# Side-chain changes in a minibinder against a DUF1573 protein

The target is a DUF1573 domain-containing protein from a Bacteroidota bacterium.

Target sequence: MKSRLFALALFLLSLCEINAQAKFVVKDSKKNFGFVKKGEVVKIEYEITNEGNEPLVITGAEISCSCTKVEYSPQPISPGKTIKFYILFDTKTVYDRQDRTLEVLSNDPKGPKTLRYKGIILDKN

Starting binder: GRNYYYDRQKRILRRILAERAGKKGKKKASEEEVDALWDNDDFFDSLTPEEIELMERFMDEEDAAA

This is the structural model for those sequences.
């Protein structure tokens, strides 16, 4: 009777379901850039590790302020590899205490990852 | 990553910490203690408006001396 063999085959196929995924892991998701004079561009460095078993591809960032840009390699990140990711924060139009976030988009199935950067803009004017 | 911004900020931060230490009679912070402050939200949140104004003044003094 082939019904038991079919059921066994379906069961074995279900055992082959592996969590094949990229996994975006940031060492320190919050960075304090200290204090800078207004008008400077602050480059804030993050370390991103792919702790998954599929290549991790960063596809962009959701940013709500034109004051902020990102810089990263578009190449897929191999499992176990660590790369640098940069936030470039232009302080020309901002002031005082800053506490900002952005979302990094990738093929990590857990969805976007939040990066936070904070500091003080010194503006004597 | 960390460049001339960090070095200048570290110098200014040492001056602020020295002001605090002098007012309270405490010893100056070690270099390791200063380096650890970048990840200390409580420290940066504790800076008074007067201390922030001093930071601006100290930075202006360094710029004028360069």
């Amino acid at each position: 009777m082939k019904s038991r063999l079919f059921a066994l085959a379906l069961f074995l196929l279900s055992l082959c379901e592996i969590n094949a995924q990229a996994k975006f892991v940031v060492k320190d998701s919050k960075k304090n850039f200290g204090f800078v004079k207004k008008g400077e561009v602050v480059k804030i460095e993050y370390e991103i590790t792919n702790e998954g078993n599929e290549p991790l591809v960063i596809t962009g960032a959701e940013i709500s302020c034109s004051c902020t840009k990102v810089e990263y390699s578009p190449q897929p990140i191999s499992p176990g590899k660590t790369i640098k990711f940069y936030i470039l924060f232009d302080t020309k139009t901002v002031y005082d205490r800053q506490d900002r976030t952005l979302e990094v988009l990738s093929n990590d199935p857990k969805g976007p990852k939040t990066l936070r950067y904070k500091g003080i803009i010194l503006d004597k004017n | 990553g960390r460049n001339y911004y960090y070095d200048r900020q570290k110098r200014i931060l040492r001056r602020i910490l020295a002001e605090r230490a002098g007012k309270k009679g405490k010893k100056k912070a070690s270099e390791e203690e200063v380096d650890a402050l970048w990840d200390n939200d409580d420290f940066f949140d504790s800076l008074t408006p007067e201390e922030i104004e001093l930071m601006e003044r100290f930075m202006d003094e360094e710029d004028a001396a360069a």

All structures and binding outcomes here are computed, and none has been confirmed by experiment.

## 1. Variant I12G

If I12G is applied to the starting binder, predicted binding stays about level. In helix 1, I12 rests against target F35, a contact that glycine gives up. Binder L47 now reaches F35 and may compensate. The starting design remains the incumbent.

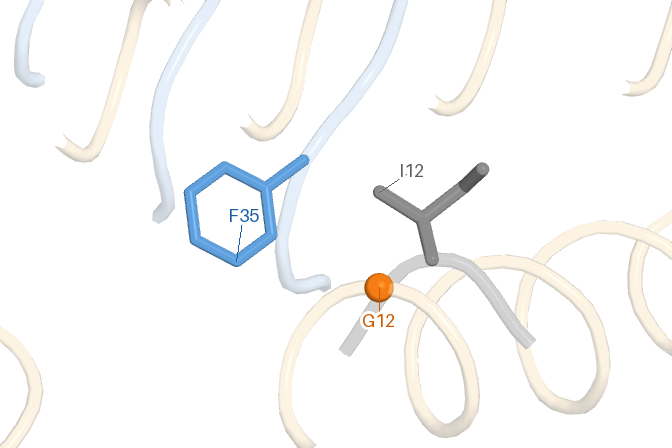
The I12G change beside target F35, with the old side chain in gray, the new one in orange and target residues in blue. Here and below, any dashes link polar atoms that lie close in one sampled model; some don't hold up in repeat predictions, and the text doesn't count them.

## 2. Variant D60N

For D60N, predicted affinity is essentially unaltered. In helix 4, D60 forms salt bridges with target K37 and K124, whereas neutral asparagine keeps a hydrogen bond to K37. The charge appears dispensable, and the incumbent stands.

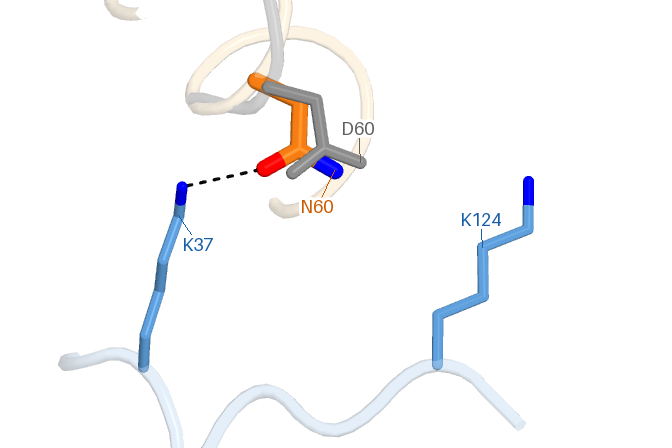
The D60N change with target K37 and K124.

## 3. Variant F44W

Consider F44W, which is predicted to help binding. In helix 3, F44 lies against target N32 and G34. Tryptophan covers G34, F35 and I120 instead, keeping the backbone hydrogen bond to target R97. Its larger ring plausibly buries more nonpolar surface. This variant becomes the incumbent.

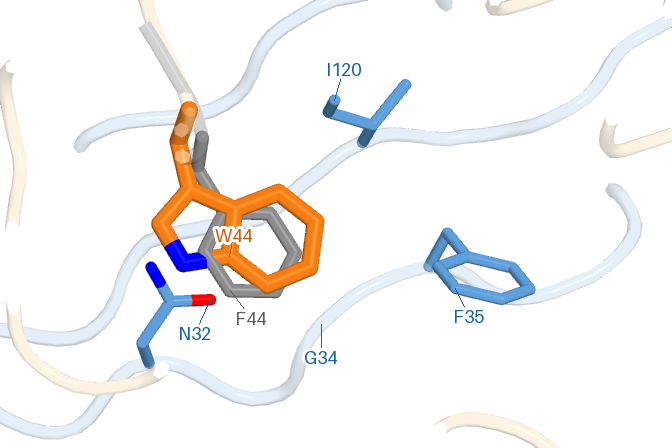
The F44W change with target N32, G34, F35 and I120.

## 4. Variant D45F, L47V, M55Y

Together, D45F, L47V and M55Y produce weaker predicted binding. In helix 3, D45 only grazes target R97 and K118, and phenylalanine finds no lasting partner. Loop residue 47 trades its backbone hydrogen bond with R97 for contact with target F35, while Y55 in helix 4 adds target I120 to its F35 contact. The binder also docks differently, and no single change can be blamed. All three are dropped.

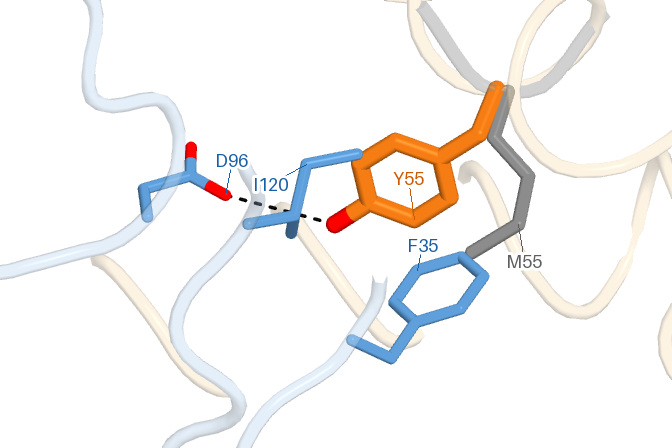
The M55Y change with target F35, D96 and I120, the old binder overlaid on the new pose.

## 5. Variant M55V

If M55V is introduced, binding is expected to stay flat. Valine retains methionine's contact with target F35 and adds L122, although binder I12 and M59 lose touch with F35. A shorter nonpolar side chain seems adequate, but the incumbent is retained.

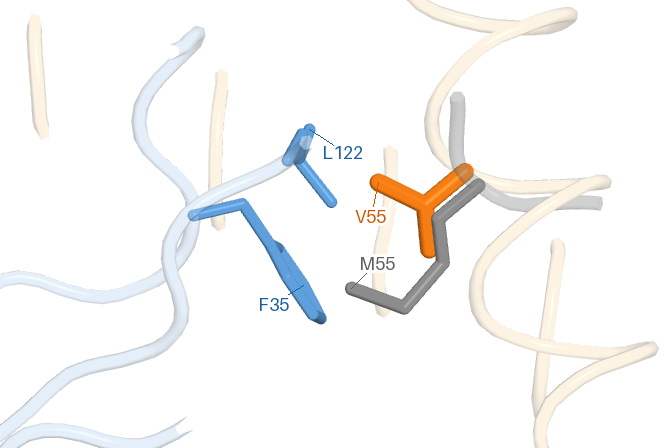
The M55V change with target F35 and L122.

## 6. Variant Y5L, Q9M, M55S

With Y5L, Q9M and M55S, predicted affinity is compromised. In helix 1, residue 5 leaves target V36 and merely brushes E40 and V41, while S55 still meets target F35. M9 touches F35 and V36 but cannot reproduce glutamine's hydrogen bonds to the target backbone at F33 and F35. That loss is a plausible cause, though it is not isolated. The incumbent stays.

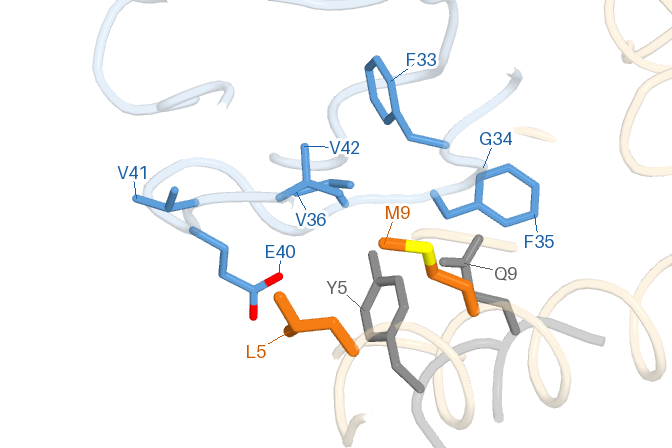
The Q9M and Y5L changes with target F33 to V36 and E40 to V42.

## 7. Variant Q9Y, D41H, M59E

Next come Q9Y, D41H and M59E, which are predicted to hurt binding severely. No reliable complex emerges, so the new contacts are unknown. In the incumbent, Q9 bonds to the target backbone, D41 in helix 3 pairs with target K30 and K118, and M59 in helix 4 lies against target F35, K37 and L122. Disturbing all three sites at once may be too much, and the variant is discarded.

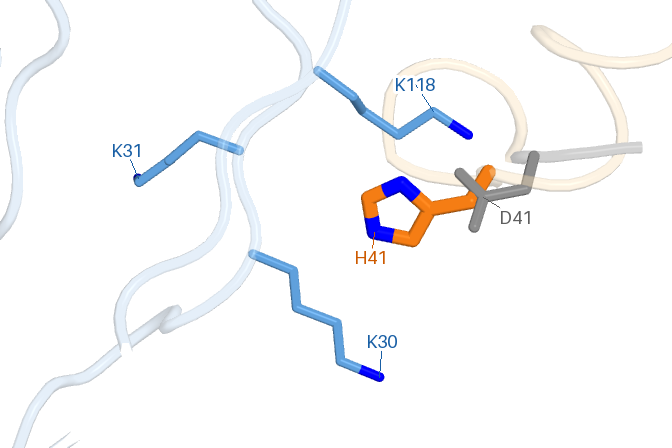
The D41H change with target K30, K31 and K118.

## 8. Variant R8Q, E53A, D63F

What R8Q, E53A and D63F produce is much the same predicted binding. Neither residue 8 in helix 1 nor residue 53 in helix 4 engages the target consistently, before or after. F63, also in helix 4, forfeits aspartate's salt bridge to target K37, which therefore seems expendable. The incumbent is kept.

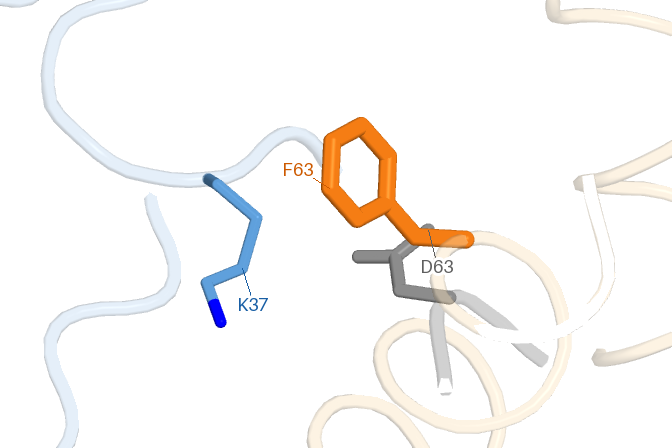
The D63F change with target K37.

## 9. Variant I52K

If I52K is applied, modelled binding hardly moves. This helix 4 position keeps its contact with target I120, and lysine adds a salt bridge to target D96. Binder W44 and L47 lose their backbone hydrogen bonds to target R97, perhaps cancelling the gain. The change is not adopted.

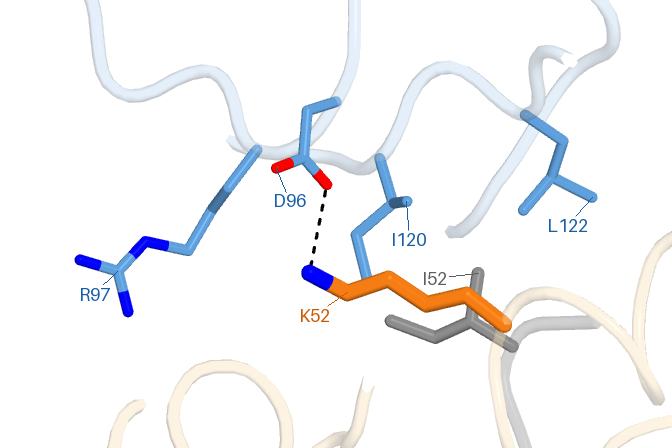
The I52K change with target D96, R97, I120 and L122.

## 10. Variant D45R

Predicted affinity is likewise about unchanged for D45R. Aspartate only skims target R97 and K118, and arginine only skims R97. Such marginal contact probably explains why reversing the charge is tolerated. The incumbent holds.

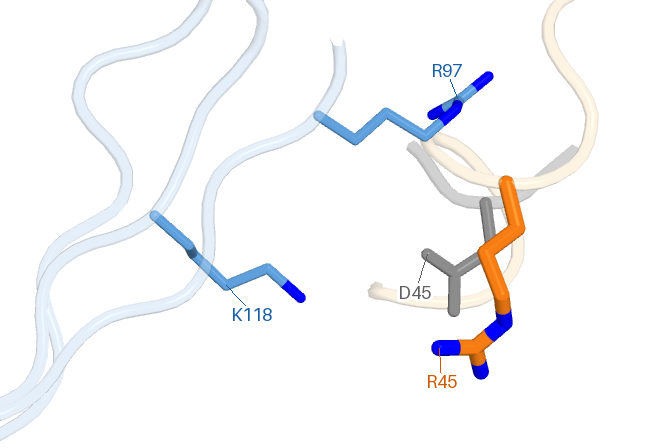
The D45R change with target R97 and K118.

## 11. Variant W38Y

Turning to W38Y, the predicted result is much stronger binding. In helix 2, tryptophan touches target G34 and hydrogen-bonds to the backbone of N32; tyrosine simply rests against N32. Elsewhere, binder L13 gains contact with target F35. The smaller ring may let the binder seat better, but the contacts do not explain so large a gain. This is the new incumbent.

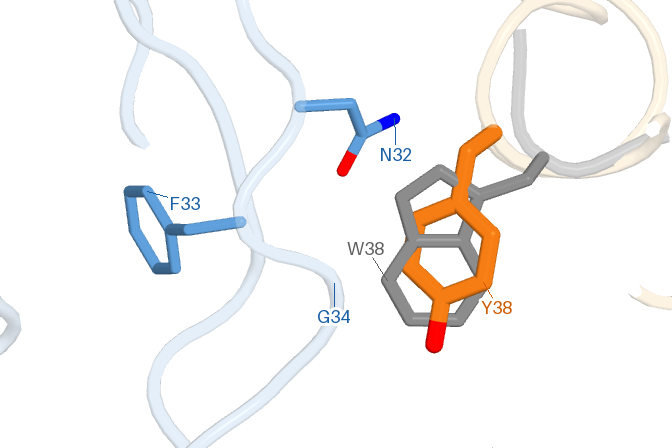
The W38Y change with target N32, F33 and G34.

## 12. Variant Q9N, M55A, D63E

Q9N, M55A and D63E together yield roughly unaltered predicted binding. N9 preserves the hydrogen bonds to the backbone of target F33 and F35, suggesting that a shorter amide can serve. A55 still touches F35 and adds target L122. E63 keeps the salt bridge to target K37 but sits near the like-charged target E40. None is carried forward.

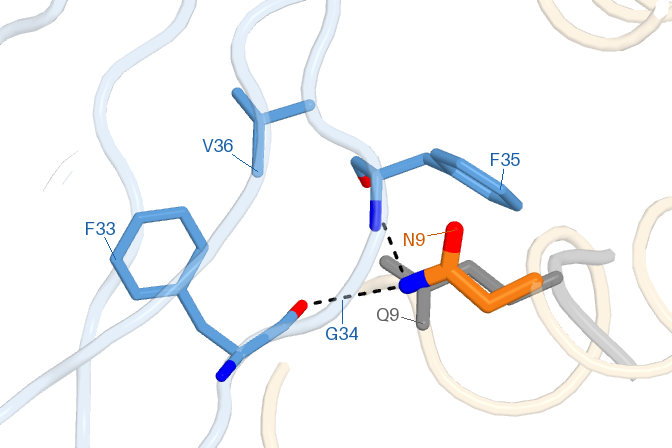
The Q9N change with target F33, G34, F35 and V36.

## 13. Variant Q9N, R11A, E56F

If Q9N, R11A and E56F are combined, predicted binding falls sharply. N9 keeps its bonds to the target backbone, and residue 11 in helix 1 has no persistent partner either way. In helix 4, E56 touches target L122 and bonds to the backbone of D123; phenylalanine loses that bond but spreads over K37, L122, D123 and K124. These contacts do not account for the drop, and the incumbent remains.

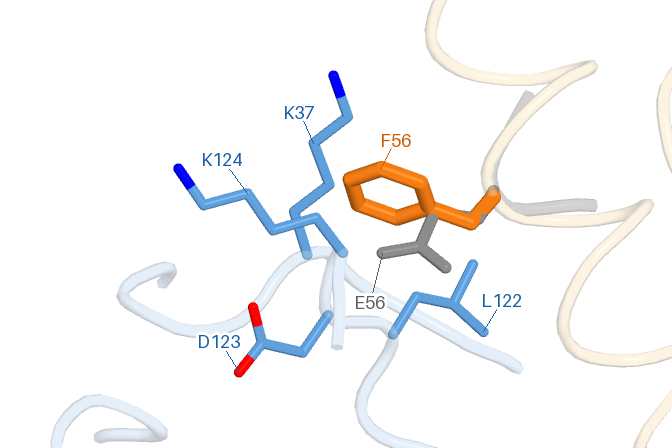
The E56F change with target K37, L122, D123 and K124.

## 14. Variant I52L, E56F, F58Y

With I52L, E56F and F58Y, predicted affinity is improved. I52 now only grazes target R97 and L122, whereas leucine settles against I120 and L122. F56 again covers target K37 and L122 to K124, and residue 58, also in helix 4, stays clear of the target. Fuller packing around L122 may be responsible, but no change earns individual credit, particularly as E56F also appears in the much weaker preceding variant. All three enter the incumbent.

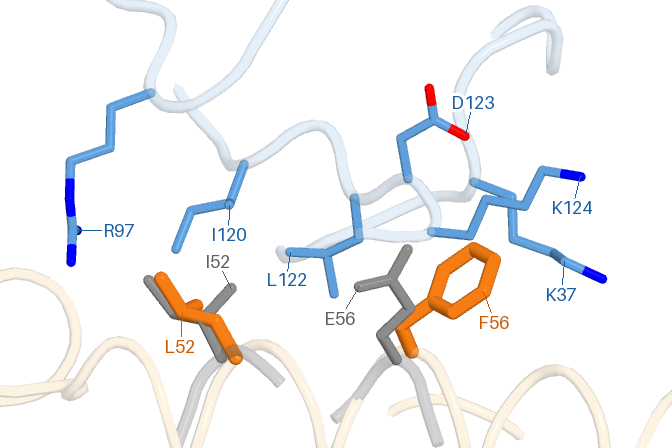
The E56F and I52L changes with target K37, R97, I120 and L122 to K124.

## 15. Variant D41G

Now take D41G, which is predicted to hurt binding. Aspartate's salt bridges to target K30 and K118 disappear, and glycine offers nothing in exchange. This charge pairing probably matters, although glycine may also loosen helix 3. The incumbent keeps D41.

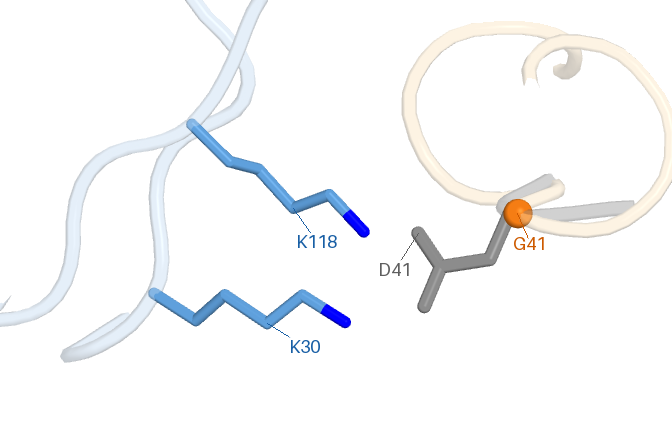
The D41G change with target K30 and K118.

## 16. Variant R8K

What R8K produces is near-identical predicted binding. In the incumbent, R8 forms a salt bridge with target E40, which lysine fails to maintain despite its matching charge. The bridge seems to contribute little, and the change is not retained.

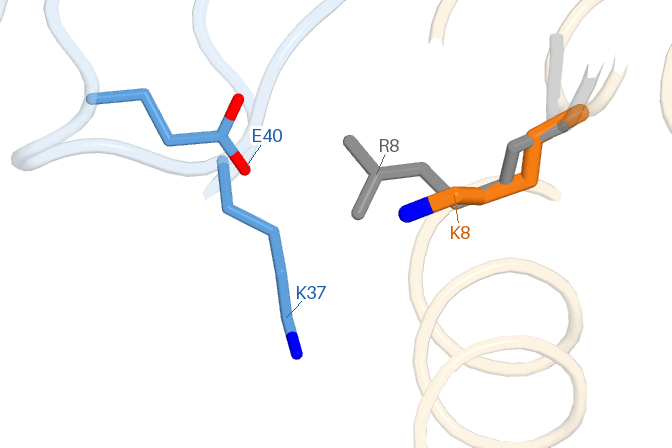
The R8K change with target K37 and E40.

## 17. Variant Y5F

If Y5F is applied, computed binding stays about the same. Without its hydroxyl, the ring exchanges contact with target E40 for the nonpolar V36 and V42. Either aromatic side chain appears acceptable, and the incumbent stands.

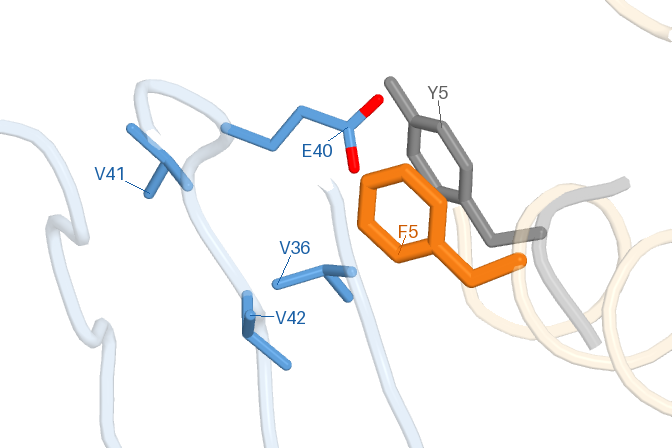
The Y5F change with target V36, E40, V41 and V42.

## The resulting design

The best design is variant 14, carrying W38Y, F44W, I52L, E56F and F58Y. Its interface is modelled with confidence, and it is predicted to bind far better than the starting binder.

Final binder: GRNYYYDRQKRILRRILAERAGKKGKKKASEEEVDALYDNDDFWDSLTPEELELMFRYMDEEDAAA

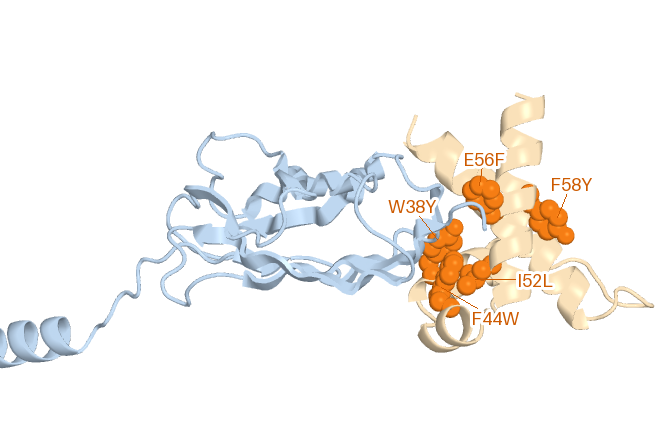
The final complex, with the target in pale blue, the binder in pale orange and side chains that differ from the start as orange spheres.

## What the target favors

The predictions favor nonpolar coverage of target F35, I120 and L122, together with polar anchors. Near target N32 to F35, tryptophan is preferred to phenylalanine at binder position 44, yet tyrosine is strongly preferred to tryptophan at 38, so size must suit the site. Binder L52, F56 and M59 cover the region around target L122, although the first two are supported only as a set with Y58, and M59 is never changed alone.

The best-supported polar anchor is aspartate at binder position 41, facing target K30 and K118. An amide at binder position 9, bonding to the backbone of target F33 and F35, also appears desirable, though the evidence comes only from combined changes. Binder positions 8, 12, 45, 60 and 63 tolerate the replacements that were made without a predicted loss, and 55 accepts smaller nonpolar residues.

The predictions argue against removing the D41 carboxylate, and less firmly against losing the amide at 9. They also caution against expecting every added salt bridge to help, or assuming that a change such as E56F will fare alike in every combination.